Client: The target is a CYTH domain-containing protein from candidate-phyla bacteria: MKFDQKIEKKSSEDNKVEEILKTLSVEGKDVNFDLEGKKYSFKYEYADTGEPGGGVDIYELLINKESVNESDERFIEVKKLFEKVYYIRARFEAP

The starting design is a 65-residue minibinder: SNLSYRIRKPLYLTFQEGLKQGISLDIAKRAGDIVIAEVERNGEENYSDEDAAQLMRDTIARLAQ

In silico complex, binder last:
């Protein structure tokens, strides 16, 4: 079946978020997904920002089983993407 | 959402299946919002796991038309 969709301007980030959601698995604090042919694995925590709503923090990031340091640009990008992904997933949030 | 894990799981899995089948994220999100609101309003005890999944599929199909 072919879906009739309007073409709208999407950021590269929005396209990545959509791709992540297709394979996203969250089991407890363990997160796994595929993006651009690579396998991502990390743990997350609810970050206490002192503000209502708070944020999400990640740690122990592996990309294709290779450890990625917190200062690496890839780590920073994954954290930003997952913040958006987590917000969308929260519609279906498990306790 | 106040829905229990019992009902949230089939809704999420069906949302994810829609994305895998090429449904736009916008349509899938809108369908999710509609279905969650309907199930909350009617009471989740009135929906089996399969009822919830089917409602989600039907809602996605309507929005995608």
């Amino acid at each position: 079946m072919k879906f009739d969709q309007k073409i709208e301007k999407k950021s590269s980030e929005d396209n990545k978020v959509e791709e992540i959601l297709k394979t996203l698995s969250v089991e407890g604090k363990d997160v796994n997904f595929d993006l651009e042919g690579k396998k991502y694995s990390f743990k997350y925590e609810y970050a206490d920002t002192g503000e209502p709503g708070g944020g999400v923090d990640i740690y122990e990031l592996l990309i294709n089983k290779e450890s990625v340091n917190e200062s690496d640009e890839r780590f920073i990008e994954v954290k930003k993407l997952f913040e958006k992904v987590y917000y969308i997933r929260a519609r279906f949030e498990a306790p | 959402s106040n829905l229990s894990y019992r009902i949230r799981k089939p809704l999420y899995l069906t949302f994810q299946e829609g994305l895998k089948q090429g449904i736009s994220l916008d349509i899938a999100k809108r369908a999710g919002d509609i279905v969650i609101a309907e199930v909350e309003r009617n009471g989740e005890e009135n929906y089996s796991d399969e009822d919830a999944a089917q409602l989600m599929r039907d809602t996605i199909a309507r929005l995608a038309q």

How does it sit?

Consultant: All structures and outcomes here are computed, not measured. In the binder's first helix, Arg8, Leu11, Tyr12 and Phe15 gather around target Phe92, while Gln16, Leu19 and Lys20 meet the target stretch from Leu21 to Leu24. The binder's second helix contributes Leu25, Lys29, Ile36 and Asp33, which forms a salt bridge with target Arg91.

Client: What does mutating the binder with p.Tyr12Trp/p.Leu19Glu do?

Consultant: Tyr12 rests against target Arg89 and Phe92, and Leu19 against target Leu21. The mutant ranks far lower than the start and has no reliable pose. A bulkier ring, a charge beside a hydrophobic surface, or both may be responsible.

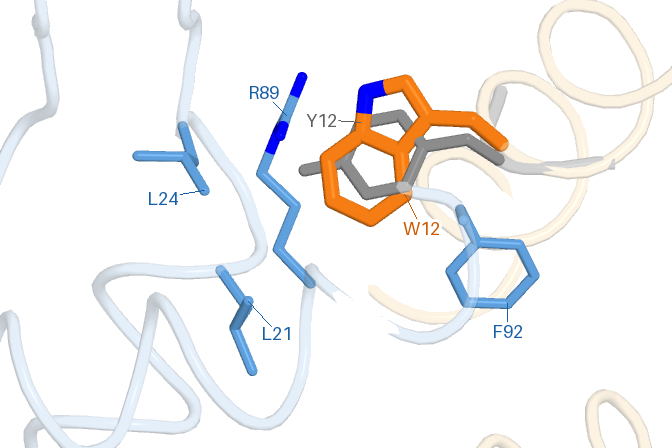
Mutation p.Tyr12Trp overlaid on the earlier pose, with the old side chain gray, the new one orange, and target residues including Arg89 and Phe92 blue. Dashes in these pictures mark polar contacts in a single prediction; the text goes by what most predictions agree on, which may be fewer bonds.

Client: And p.Leu25Lys/p.Lys29Arg?

Consultant: Leu25 touches target Glu18 and Leu21; Lys29 lies on target Ile88, near the like-charged target Arg91. This pair also ranks far lower, with no dependable placement. Arginine keeps lysine's charge, so losing the hydrophobic leucine seems the likelier cause.

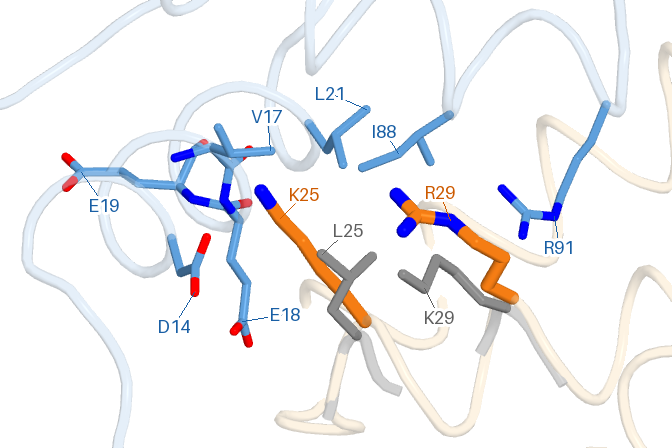
Mutations p.Leu25Lys/p.Lys29Arg overlaid on the earlier pose, with target Glu18, Leu21, Ile88 and Arg91.

Client: What about p.Tyr12Phe/p.Gly18Ala?

Consultant: Tyr12 meets target Arg89 and Phe92, while Gly18, also in the binder's first helix, has no steady partner. The mutant ranks higher and becomes the running best. Phe12 keeps both contacts and Ala18 adds none, but Phe15 now reaches target Leu21, and Leu19 target Lys22. A ring without a hydroxyl may suit this largely nonpolar spot, and alanine may steady the helix; the pair doesn't separate those effects.

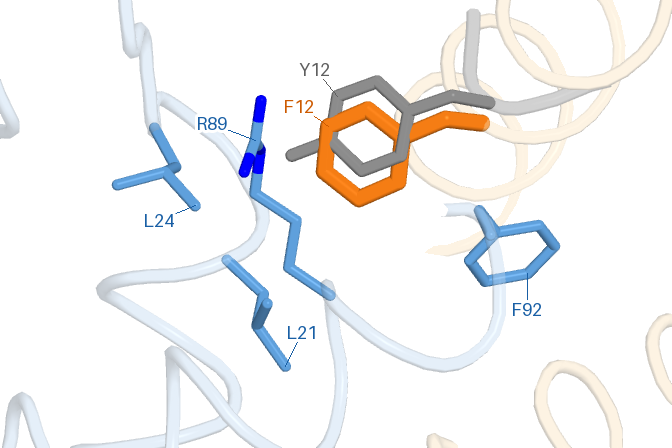
Mutation p.Tyr12Phe with target Leu21, Leu24, Arg89 and Phe92.

Client: On that background, p.Phe15Pro/p.Leu25Tyr?

Consultant: Phe15 spans target Leu21 and Phe92, and Leu25 adjoins target Glu18 and Leu21. The result ranks far lower, and its pose is uncertain. Proline probably disrupts the first helix, and tyrosine may not fit leucine's space.

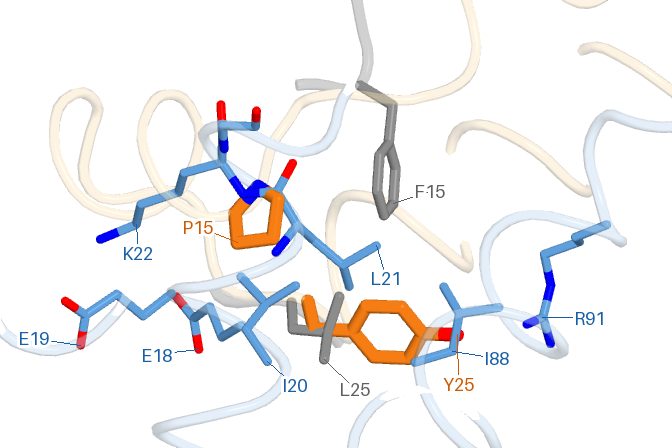
Mutations p.Phe15Pro/p.Leu25Tyr overlaid on the earlier pose, with target Glu18, Leu21 and Ile88.

Client: And p.Phe15Trp/p.Leu25Arg?

Consultant: These replace the same two residues, both touching target Leu21. Again the mutant ranks far lower, without a convincing placement. Tryptophan may be too large, and arginine too polar, for this hydrophobic patch.

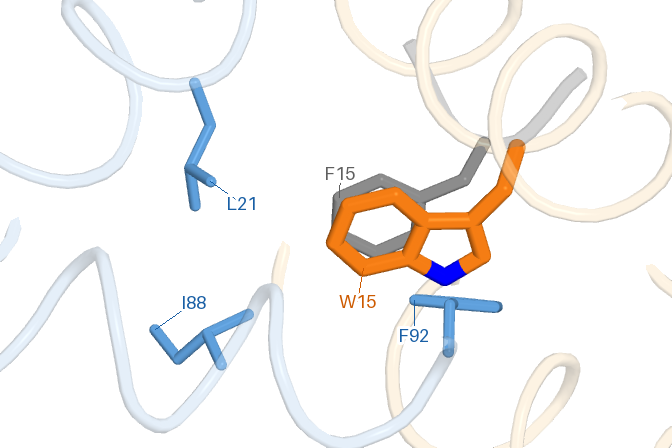
Mutation p.Phe15Trp overlaid on the earlier pose, with target Leu21, Ile88 and Phe92.

Client: How does p.Arg8Leu/p.Asp49Glu fare?

Consultant: Arg8 lies along target Phe92, Glu93 and Ala94, hydrogen-bonding to the Phe92 backbone. Asp49, in the third helix, makes no lasting contact. This mutant ranks higher and is the new running best. Leu8 keeps those neighbors without the hydrogen bond, and Glu49 stays unengaged. Perhaps a shorter, uncharged side chain costs less to settle at position 8, though either mutation could contribute.

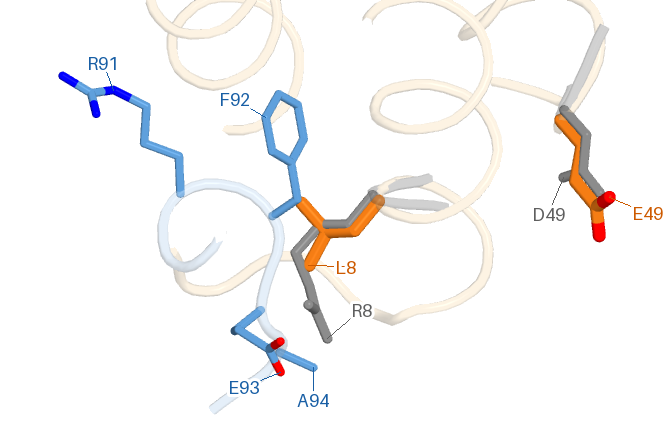
Mutations p.Arg8Leu/p.Asp49Glu with target Phe92, Glu93 and Ala94.

Client: What of p.Leu3Thr/p.Phe15Leu?

Consultant: Leu3, in a loop, grazes target Ala94 and Pro95; Phe15 bridges target Leu21 and Phe92. The mutant ranks lower. Thr3 stays marginal, Leu15 reaches only target Phe92, and Leu8 loses target Ala94. Although Phe12 picks up target Leu21 and Leu25 gains a backbone hydrogen bond to target Glu18, these apparently don't replace the ring's reach.

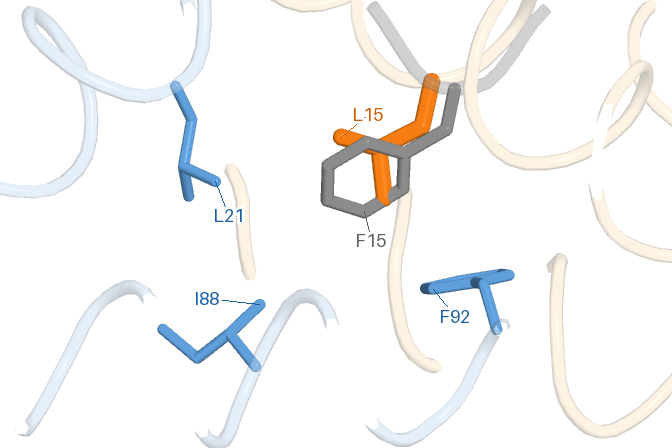
Mutation p.Phe15Leu with target Leu21, Ile88 and Phe92.

Client: And p.Leu8Thr/p.Lys29Arg?

Consultant: Leu8 contacts target Phe92 through Ala94, and Lys29 target Ile88. The pair ranks higher, so both mutations join the running best. Thr8 touches only target Phe92 but restores the hydrogen bond to its backbone, while Arg29 stays on target Ile88. Making that bond from a compact residue plausibly helps, although arginine's share isn't isolated.

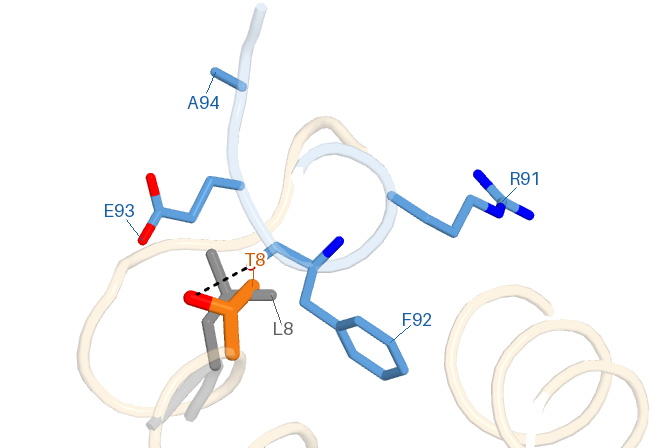
Mutation p.Leu8Thr with target Arg91 through Ala94.

Client: What happens with p.Leu19Tyr/p.Arg29Trp?

Consultant: Leu19 leans on target Leu21 and Lys22, and Arg29 on target Ile88. This one ranks far lower and cannot be placed reliably. Either rigid ring might crowd a site that accommodates a slimmer chain.

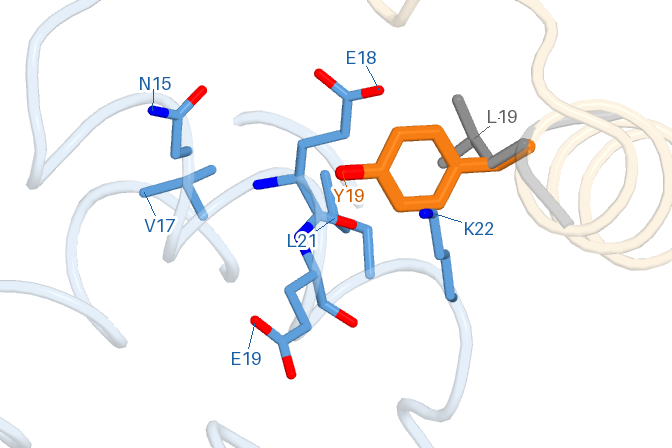
Mutation p.Leu19Tyr overlaid on the earlier pose, with target Glu18, Leu21 and Lys22.

Client: And with p.Phe15Ile/p.Gln16Leu?

Consultant: Phe15 links target Leu21 and Phe92, while Gln16 hydrogen-bonds to the backbone of target Leu21 and Leu24. The mutant ranks far lower, and the binder shifts. Ile15 retains only target Phe92; Leu16 touches target Leu21 without those bonds. Phe12 trades target Arg89 for Leu21 and Ile88, and Leu19 leaves its partners for a backbone hydrogen bond with target Lys10. The original ring and amide probably help hold the helix in register.

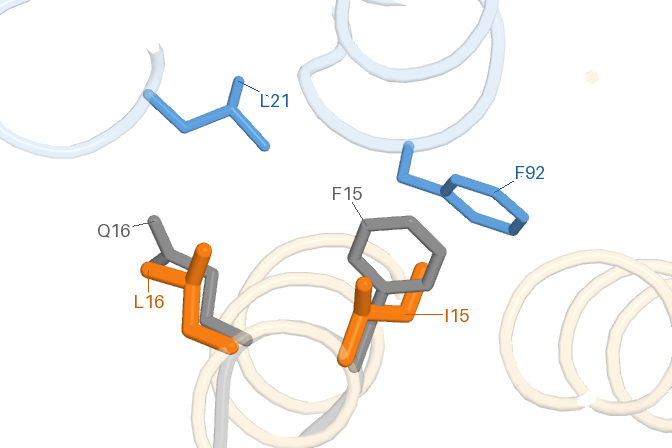
Mutations p.Phe15Ile/p.Gln16Leu with target Leu21 and Phe92, the old binder overlaid on the new pose.

Client: How about p.Phe12Tyr/p.Asp33Phe?

Consultant: Phe12 sits against target Arg89 and Phe92, and Asp33 pairs with target Arg91. Together the mutations rank far lower. Tyr12 keeps the same neighbors, and Phe33 touches target Arg91 but cannot form a salt bridge. Both the missing charge pair and the returning hydroxyl could matter.

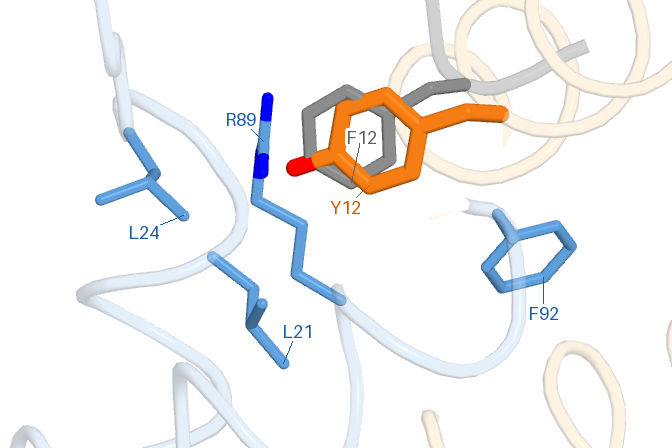
Mutation p.Phe12Tyr with target Arg89 and Phe92.

Client: And p.Phe12Tyr/p.Ile23Leu?

Consultant: Phe12 again starts on target Arg89 and Phe92; Ile23, in a loop, just brushes target Glu18. This mutant ranks far lower too. Both positions keep their contacts, and Gln16 adds target Lys22, so the contacts don't explain the drop.

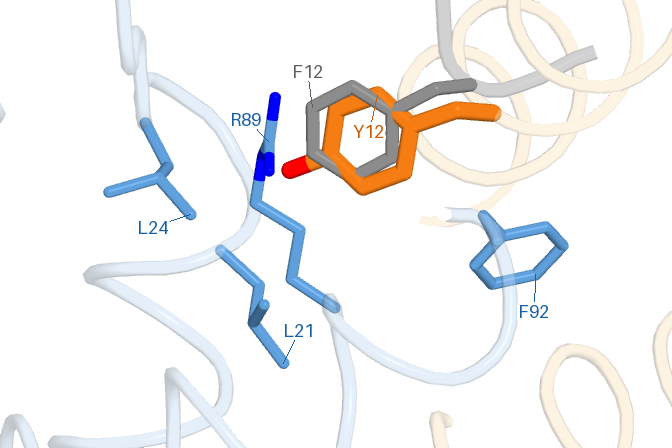
Mutation p.Phe12Tyr among target Leu21, Leu24, Arg89 and Phe92.

Client: Where does p.Gln16Pro/p.Asp33Gln land?

Consultant: Gln16 bonds to the backbone of target Leu21 and Leu24, and Asp33 makes the salt bridge with target Arg91. The pair ranks far lower, and no credible pose emerges. Proline cannot donate those hydrogen bonds and may kink the helix, while glutamine lacks aspartate's charge, so both polar anchors are probably compromised.

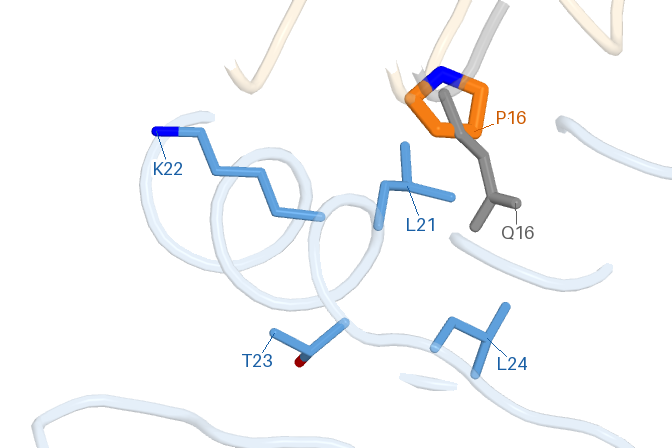
Mutation p.Gln16Pro with target Leu21 through Leu24.

Client: What about p.Phe12Tyr/p.Asp51Glu?

Consultant: Phe12 touches target Arg89 and Phe92, while Asp51, in the third helix, has no steady partner. Once more the mutant ranks far lower, with contacts unchanged. Tyr12 accompanies large drops with different companions, which points to its hydroxyl, perhaps because it sheds water without gaining a good hydrogen bond.

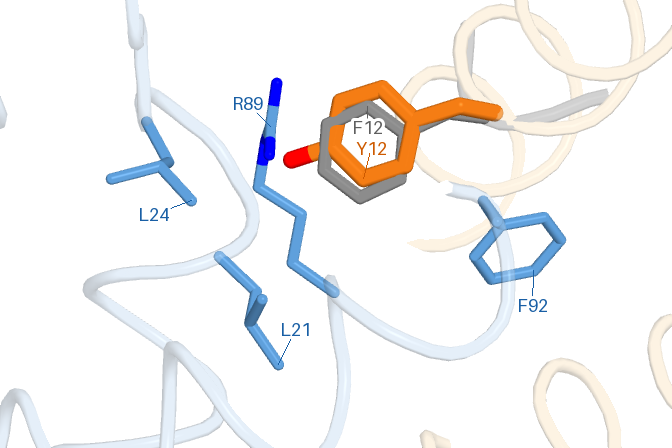
Mutation p.Phe12Tyr beside target Leu21, Leu24, Arg89 and Phe92.

Client: And p.Phe15Met/p.Leu19Asp?

Consultant: Phe15 covers target Leu21 and Phe92, and Leu19 target Leu21 and Lys22. The combination ranks far lower, leaving no trustworthy pose. Flexible methionine may substitute poorly for a flat ring, and aspartate probably disfavors the hydrophobic contact.

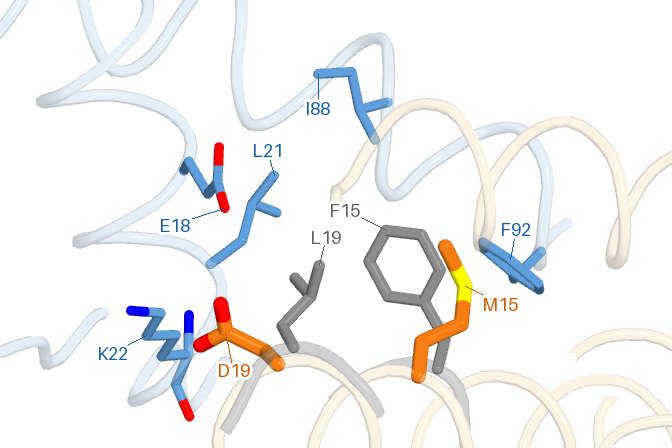
Mutations p.Phe15Met/p.Leu19Asp overlaid on the earlier pose, with target Leu21, Lys22 and Phe92.

Client: How does p.Phe12Trp/p.Leu25Asn do?

Consultant: Phe12 lies against target Arg89 and Phe92, and Leu25 against target Glu18 and Leu21. This mutant ranks far lower, its placement unresolved. The larger ring may crowd its site, and polar asparagine is likely a poor partner for target Leu21.

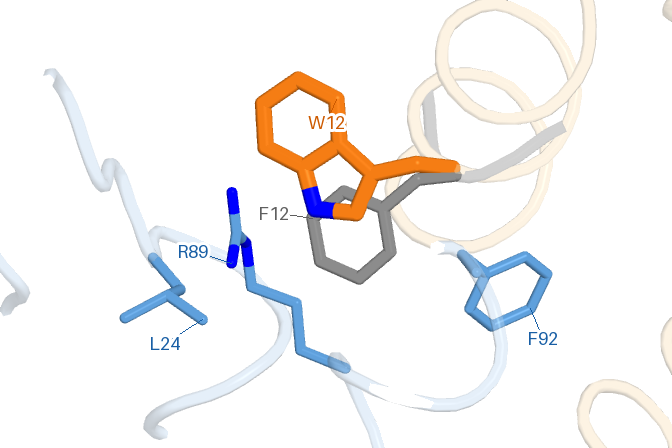
Mutation p.Phe12Trp overlaid on the earlier pose, with target Leu24, Arg89 and Phe92.

Client: And p.Lys20Trp/p.Gly32Tyr?

Consultant: Lys20 rests on target Lys22, and Gly32, in the second helix, only skims target Phe92. The mutant ranks lower. Trp20 keeps target Lys22 and hydrogen-bonds to its backbone; Tyr32 meets target Arg91 and Phe92, bonding to the Arg91 backbone. However, Leu11 loses target Phe92 and Ile36 loses target Arg91, suggesting that the added bulk displaces more useful packing than it supplies.

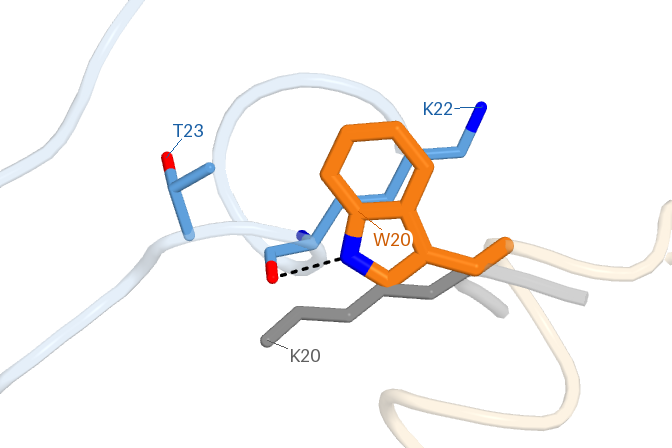
Mutation p.Lys20Trp with target Lys22 and Thr23.

Client: Which design is best overall?

Consultant: The one carrying p.Arg8Thr/p.Tyr12Phe/p.Gly18Ala/p.Lys29Arg/p.Asp49Glu, which ranks far higher than the start and has a confidently predicted interface. Its sequence is: SNLSYRITKPLFLTFQEALKQGISLDIARRAGDIVIAEVERNGEENYSEEDAAQLMRDTIARLAQ

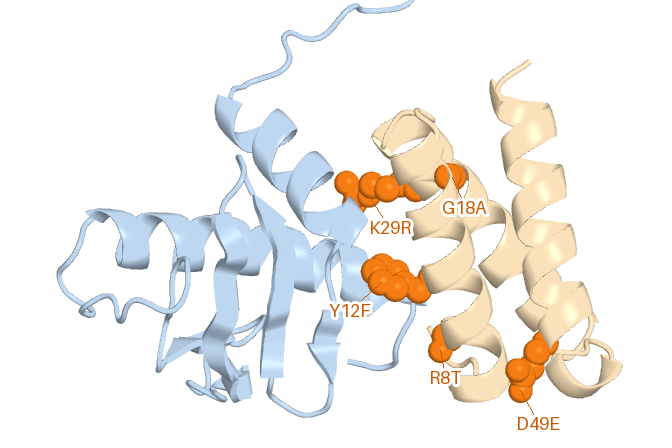
The final complex, with the target pale blue, the binder pale orange, and side chains that differ from the start as orange spheres.

Client: So what does this target want from a binder?

Consultant: The predictions favor close hydrophobic cover of target Leu21 and Phe92. On the binder, that means phenylalanine at 12 and 15 and leucine at 19 and 25, with Leu11, Ile36 and Met56 also surrounding target Phe92. Around this core they favor Gln16 and a compact Thr8 for hydrogen bonds to the target backbone, an acidic Asp33 opposite target Arg91, and a long, flexible Arg29 on target Ile88.

They disfavor a hydroxyl or larger ring at 12, every tried replacement of Phe15, charged, polar or bulky residues at 19 and 25, proline in the first helix, and added rings that cost existing contacts. Because the mutations come in pairs, each preference for a single position remains an inference.